Designing a minibinder against a Bacillaceae IDEAL domain-containing protein

A phenylalanine on a helix is the lone aromatic residue in a site made mostly of aliphatic side chains. The site belongs to our target, an IDEAL domain-containing protein from Bacillaceae, and the binder is an 89-residue helical miniprotein. Every structure and outcome here is a model prediction, not an experimental finding.

Target: MMINLYAQWCVNHEIDAVKLYKQAYPSQQDNELLVSIIDDTEKNSLQVNTDTLLQVLQLFGNDDLAFEVSQAALKQK

Starting binder: SEEERLRRLLEALILALAAASHSEEFKKLFEAAESGEESLRDILKLLKKLFRKYAENFEPDPPDDFFFDFDAVDRAIDKLEKALDKVEQ

Modelled complex:
Amino acid sequence: MMINLYAQWCVNHEIDAVKLYKQAYPSQQDNELLVSIIDDTEKNSLQVNTDTLLQVLQLFGNDDLAFEVSQAALKQK
Amino acid sequence: SEEERLRRLLEALILALAAASHSEEFKKLFEAAESGEESLRDILKLLKKLFRKYAENFEPDPPDDFFFDFDAVDRAIDKLEKALDKVEQ
Repeated sequence: MMINLYAQWCVNHEIDAVKLYKQAYPSQQDNELLVSIIDDTEKNSLQVNTDTLLQVLQLFGNDDLAFEVSQAALKQK
Repeated sequence: SEEERLRRLLEALILALAAASHSEEFKKLFEAAESGEESLRDILKLLKKLFRKYAENFEPDPPDDFFFDFDAVDRAIDKLEKALDKVEQ
């Protein structure tokens, strides 16, 4: 469920969601669900600011992905 | 302030549900919460009602519809409600 919000944020910012997800969870197999969600995600169909995404990820205990998101957001400057 | 922090968390949870469900109802609830015109207690009550409606009316195919972890959402709602109770009394 937070994966849908994560995918929306990545699509909105033109970030490779699969690559970034793999950086957070390198021991996991390829996530076919994430790929299908990205394919269904329309750019800017839902506005997602970075702080909101970070709060969701931390709320559900996904601190590794939150770290990667925060690093990716800094690089977009 | 703790109330402002709880509002941000509630907004974040609703937005996640809007993204996962593709529901205009969750999106409108997020907008109501973001406006600041509704009390946190009222927004939380609406969230619980809307989530229950979706949980009861939606029968997911497990391989195709892993967009809701209902137990995780229930735990998040419970945590927010308990934290709000502490702020109010």

The binder's first helix sets Leu13 against target Phe60, Leu15 against target Leu5, Leu46 and Thr52, and Ala16 against target Val56, while Ala19 and Ala20 meet the target's N-terminal end. A binder loop supplies Phe66 and Phe67, and the fourth helix adds Ala72, Val73 and Ala76.

Each variant is built on, and compared with, the incumbent, the best design so far. Residues belong to the binder unless marked as the target's.

1. Leu13 to Val and Ala20 to Leu: predicted binding weakens relative to the starting design. Leu13 rests on target Phe60 and Ala20 on target Met1 and Asn4, but the variant cannot be placed reliably. Valine may fall short of the ring, or leucine may crowd a space suited to a methyl group.

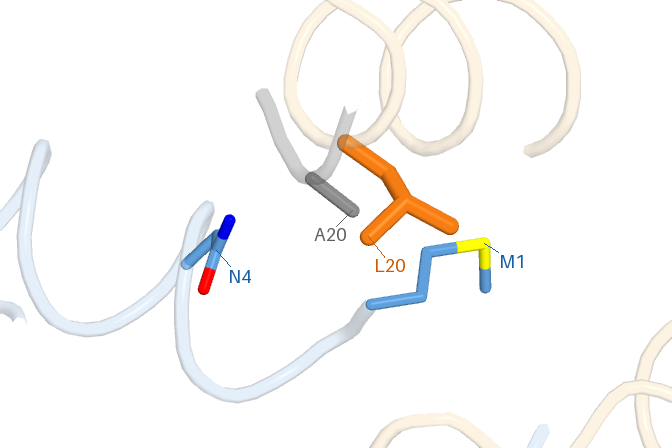
Ala20 to Leu near target Met1 and Asn4, with the old side chain gray, the new one orange and target residues blue. Throughout, dashed lines are the polar contacts of just the one model drawn; the text counts only contacts that most of the models share.

2. Change Ser23 to Asp, Ala76 to Val and Ala83 to Glu, and the design is predicted to bind more strongly. On the fourth helix, Ala76 reaches only target Leu59, whereas valine also meets target Phe60, as Val73 now does. Positions 23 and 83 make no lasting contact, so fuller hydrophobic packing is the likeliest explanation, though it is not isolated. All three edits carry forward.

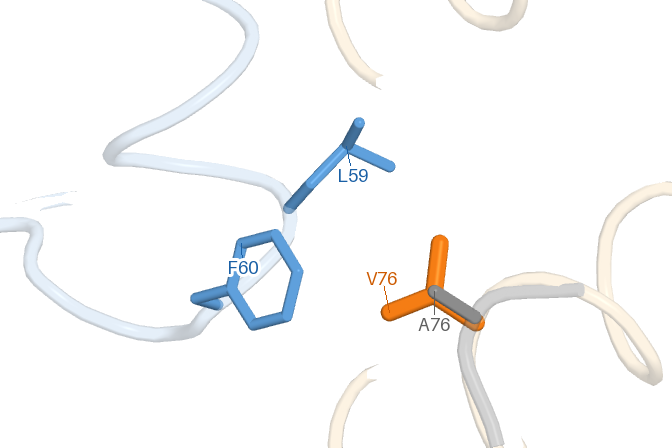
Ala76 to Val beside target Leu59 and Phe60.

3. Our model suggests that Leu13 to Phe, Leu17 to Phe and Phe67 to Tyr together hinder recognition of the target. Positions 17 and 67 keep their partners. Phe13 adds target Met1 and Leu59, but Val73 loses target Phe60. The larger ring may gain its contacts at a neighbor's expense, and the incumbent stays.

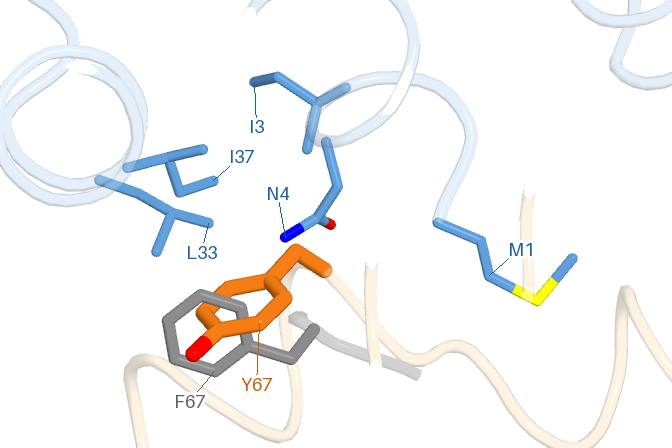
Phe67 to Tyr among target Met1, Leu33 and Ile37.

4. The variant with Ala12 to Leu, Asp65 to Ile, Val73 to Trp and Val76 to His is predicted to perform far worse than the incumbent. No trustworthy pose emerges. Ala12 and Asp65 only graze the target, while both valines lie against target Phe60, where bulky rings could disrupt a close fit.

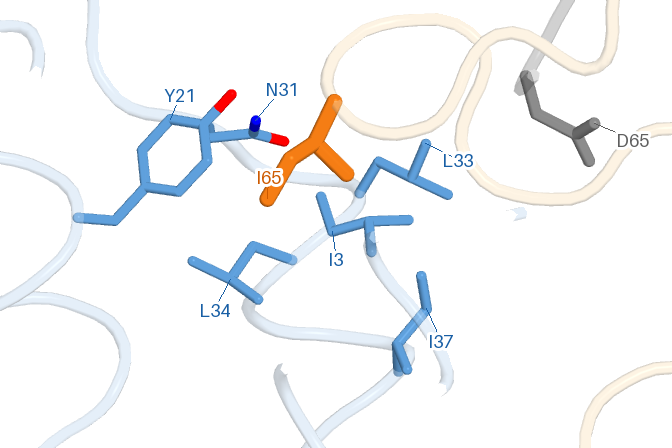
Asp65 to Ile, overlaid on the earlier pose, near target Tyr21, Leu33 and Ile37.

5. Arg8 to Tyr with Leu17 to Phe is flagged for a predicted affinity loss. On the first helix, Tyr8 settles against target Gln55, which arginine only brushes, and position 17 retains target Met1. These contacts do not explain the loss, though Phe17 also appears in variant 3.

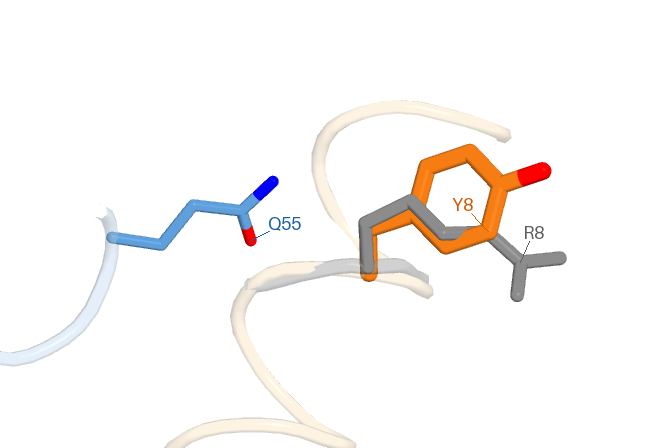
Arg8 to Tyr beside target Gln55.

6. After Leu9 to Arg and Lys79 to Arg, the modelled interface is plausibly more stable. Position 9 gives up target Gln55 but keeps target Leu59. On the fourth helix, Lys79 has no steady partner, whereas Arg79 hydrogen-bonds to the backbone of target Leu59, perhaps securing the edge of the hydrophobic patch. Both edits are kept.

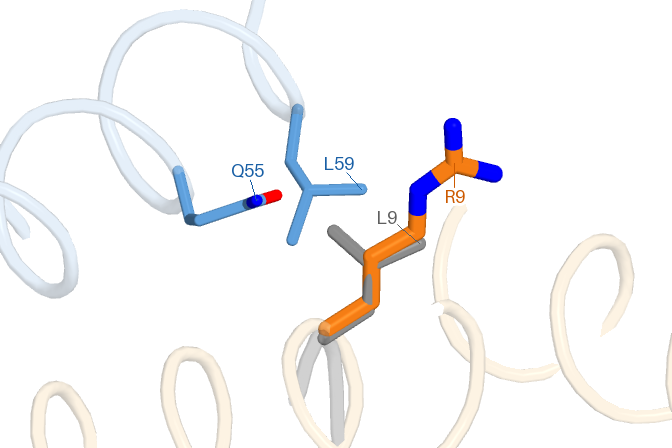
Leu9 to Arg near target Gln55 and Leu59.

7. Leu15 to Ala, Ala16 to Val and Val76 to Phe: predicted binding is greatly weakened. The model finds no convincing placement. Trimming Leu15 probably sacrifices packing with target Leu5, Leu46 and Thr52, while the enlarged side chains may collide with target Val56, Leu59 or Phe60.

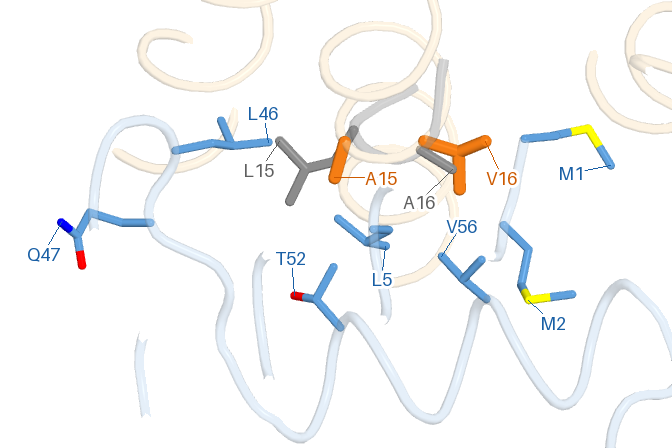
Leu15 to Ala and Ala16 to Val among target Leu5, Leu46, Thr52 and Val56.

8. Change Leu13 to Ile and Leu15 to Tyr, and the expected result is a far weaker binder. Its pose is uncertain. Both replacements can make hydrophobic contacts, so shape may be the issue: isoleucine branches differently beside target Phe60, and tyrosine may not fit between target Leu5 and Leu46.

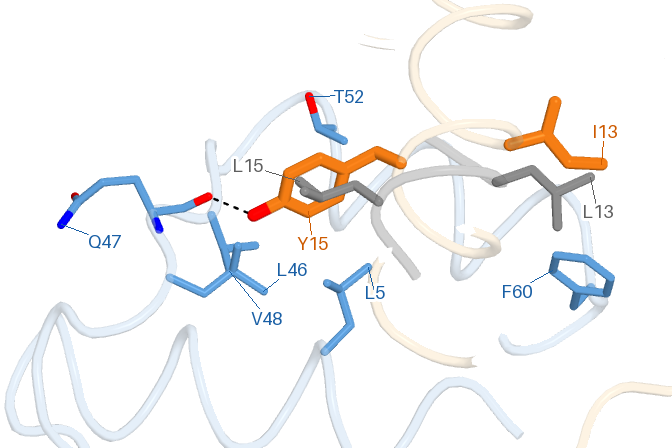
Leu15 to Tyr and Leu13 to Ile with target Leu5, Leu46, Thr52 and Phe60.

9. Our model suggests that Arg9 to Leu, Leu15 to Gly, Ala20 to Phe and Phe66 to Tyr severely hinder recognition. No dependable complex is found. Glycine removes the side chain lying on target Leu5 and Leu46 and tends to loosen helices, while Phe20 may crowd target Met1 and Asn4.

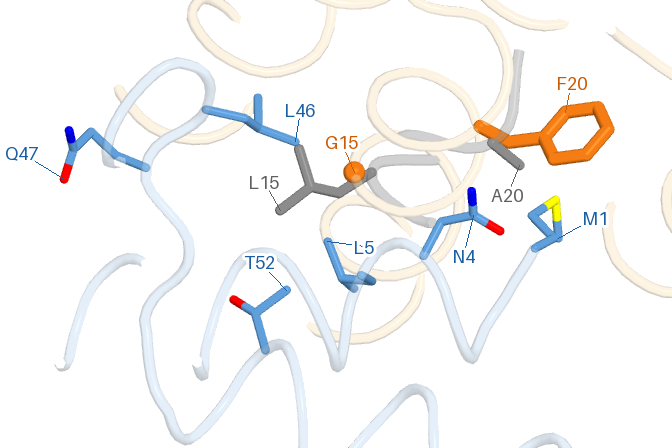
Leu15 to Gly and Ala20 to Phe with target Met1, Asn4, Leu5 and Leu46.

10. Against the target, the variant with Arg9 to Lys and Ala18 to Tyr is computed to outperform the incumbent. Lys9 still lies along target Leu59, and Tyr18 reaches from the first helix to target Leu46, which alanine does not engage. That new packing may outweigh the contacts lost between Leu15 and target Thr52 and between Lys27 and target Leu46. This becomes the incumbent.

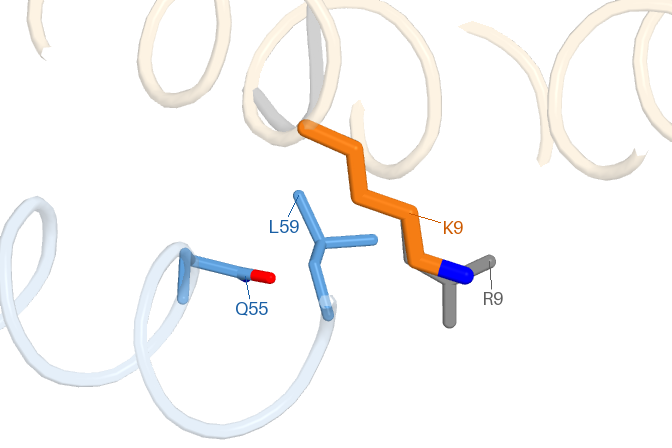
Arg9 to Lys near target Gln55 and Leu59.

11. Phe68 to Tyr with Ala72 to Glu is flagged as leaving predicted affinity about the same. Loop position 68 still meets target Met1, and position 72 still meets target Phe60. Both seem to tolerate added polarity, but neither edit is kept.

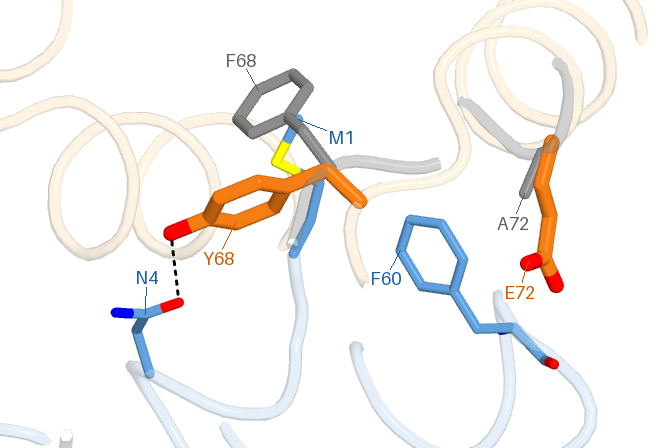
Phe68 to Tyr and Ala72 to Glu with target Met1, Asn4 and Phe60.

12. After Leu13 to Lys, Ala20 to Phe, Phe68 to Ile and Arg79 to Tyr, the modelled interface is plausibly far less stable. Without a reliable pose, we can only list suspects: a charge beside target Phe60, bulk against target Asn4, and removal of the arginine that bonds to target Leu59.

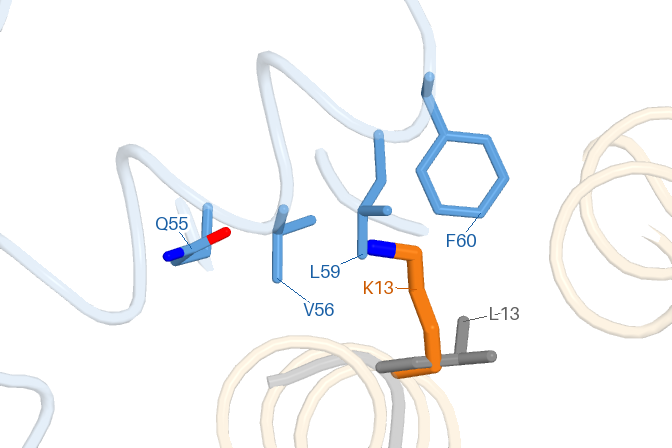
Leu13 to Lys, overlaid on the earlier pose, near target Val56, Leu59 and Phe60.

13. Arg7 to Ala, Asp65 to Tyr, Phe66 to His and Phe70 to Val: predicted binding improves. None of the old side chains holds a steady target contact, and among the new ones only His66, in the loop, skims target Asn4. The contacts leave the gain unexplained. All four edits join the incumbent.

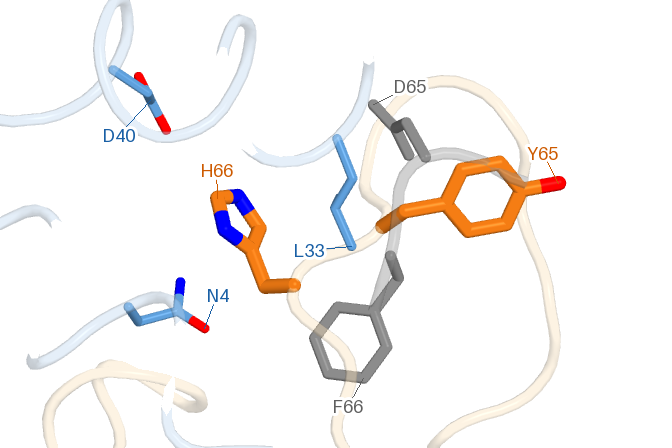
Phe66 to His and Asp65 to Tyr near target Asn4, Leu33 and Asp40, with the old binder overlaid on the new pose.

14. Change Pro62 to Arg and Ala72 to Ser, and the design is expected to bind much like the incumbent. Loop position 62 remains unengaged, Ser72 keeps alanine's contact with target Phe60, and Phe68 picks up target Met2. Serine's small hydroxyl appears tolerated, but the incumbent stands.

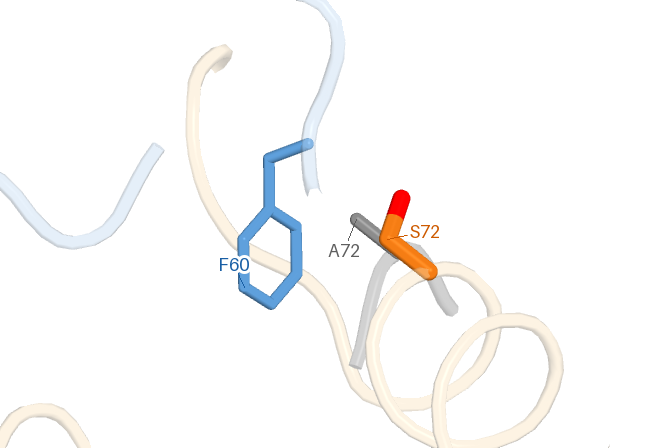
Ala72 to Ser beside target Phe60.

15. Our model suggests that Asp69 to Met, Ala72 to Ser and Leu84 to Val greatly hinder recognition. In the loop, Asp69 only brushes target Met1, whereas methionine presses against target Met2 and Phe60. The binder shifts and gains contacts elsewhere, leaving Ser72 scarcely touching target Phe60, while position 84 stays unengaged. Methionine may draw the binder into a poorer arrangement.

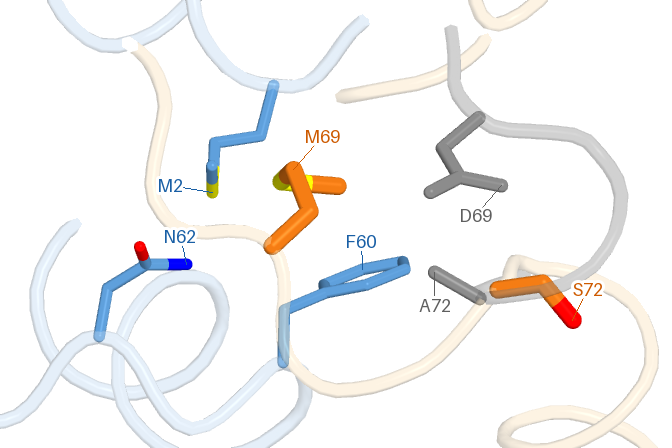
Asp69 to Met and Ala72 to Ser near target Met2, Phe60 and Asn62, with the old binder overlaid on the new pose.

16. The variant with Lys28 to Arg, Glu56 to Lys and Ala72 to Ser is predicted to perform worse than the incumbent. Ser72 retains target Phe60, but the pose moves, bringing Phe67 onto target Ile3 and Tyr21. Since variant 14 tolerates serine, the edits on the second and third helices may act indirectly, although neither engages the target.

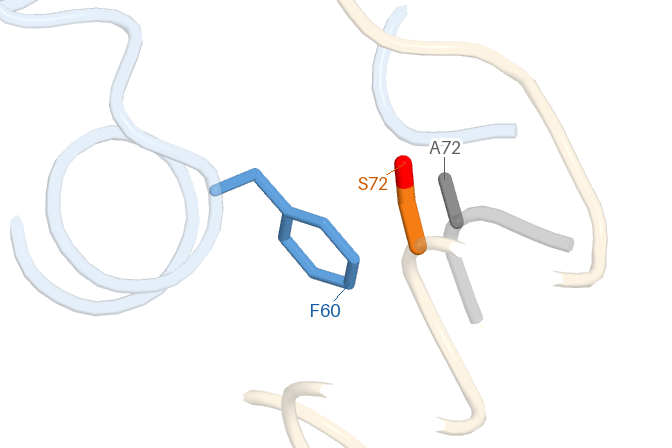
Ala72 to Ser next to target Phe60.

17. The combination of Phe67 to Leu, Ala72 to Ser, Val73 to Thr and Glu88 to Leu is flagged for a predicted affinity loss. Position 67 trades target Leu33 for target Met2 and Tyr21. Positions 72 and 73 stay on target Phe60, and position 88 has no steady partner. The altered loop packing, or two hydroxyls beside the ring, may be responsible.

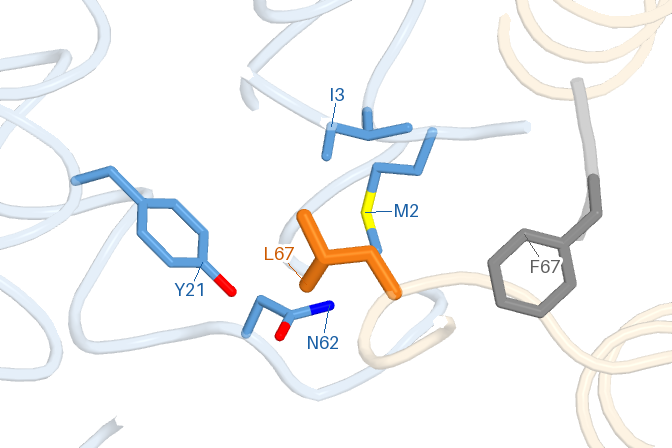
Phe67 to Leu near target Met2, Ile3 and Tyr21, with the old binder overlaid on the new pose.

The best design overall is variant 13, which also carries the edits of variants 2, 6 and 10, with lysine at position 9. Its interface is confidently modelled, and it is predicted to bind far better than the start.

Final binder: SEEERLARKLEALILALYAASHDEEFKKLFEAAESGEESLRDILKLLKKLFRKYAENFEPDPPDYHFFDVDAVDRVIDRLEKELDKVEQ

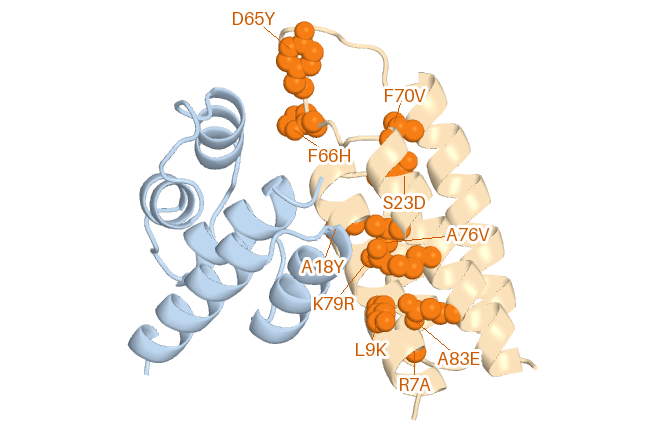
The final complex, with the target pale blue, the binder pale orange and side chains that differ from the start as orange spheres.

For this target, the predictions favor close-fitting aliphatic cover of target Leu59 and Phe60, supplied by Leu13, Val73 and Val76. Beside these, they favor Lys9 along target Leu59 and Arg79 bonded to its backbone. Position 72 is more forgiving, accepting serine or glutamate in some combinations.

Along the first helix, they favor Leu15 on target Leu5 and Leu46, an aromatic Tyr18 on target Leu46, and small alanines at 16, 19 and 20. In the loop, the preferred design keeps rings at 67 and 68, against target Leu33 and Met1 respectively.

Because the edits come in groups, each positional lesson remains an inference. With that caution, the predictions argue against replacing Leu13 or Leu15, enlarging positions 16, 17 or 20, putting rings at 73 or 76, and adding contacts that displace the binder.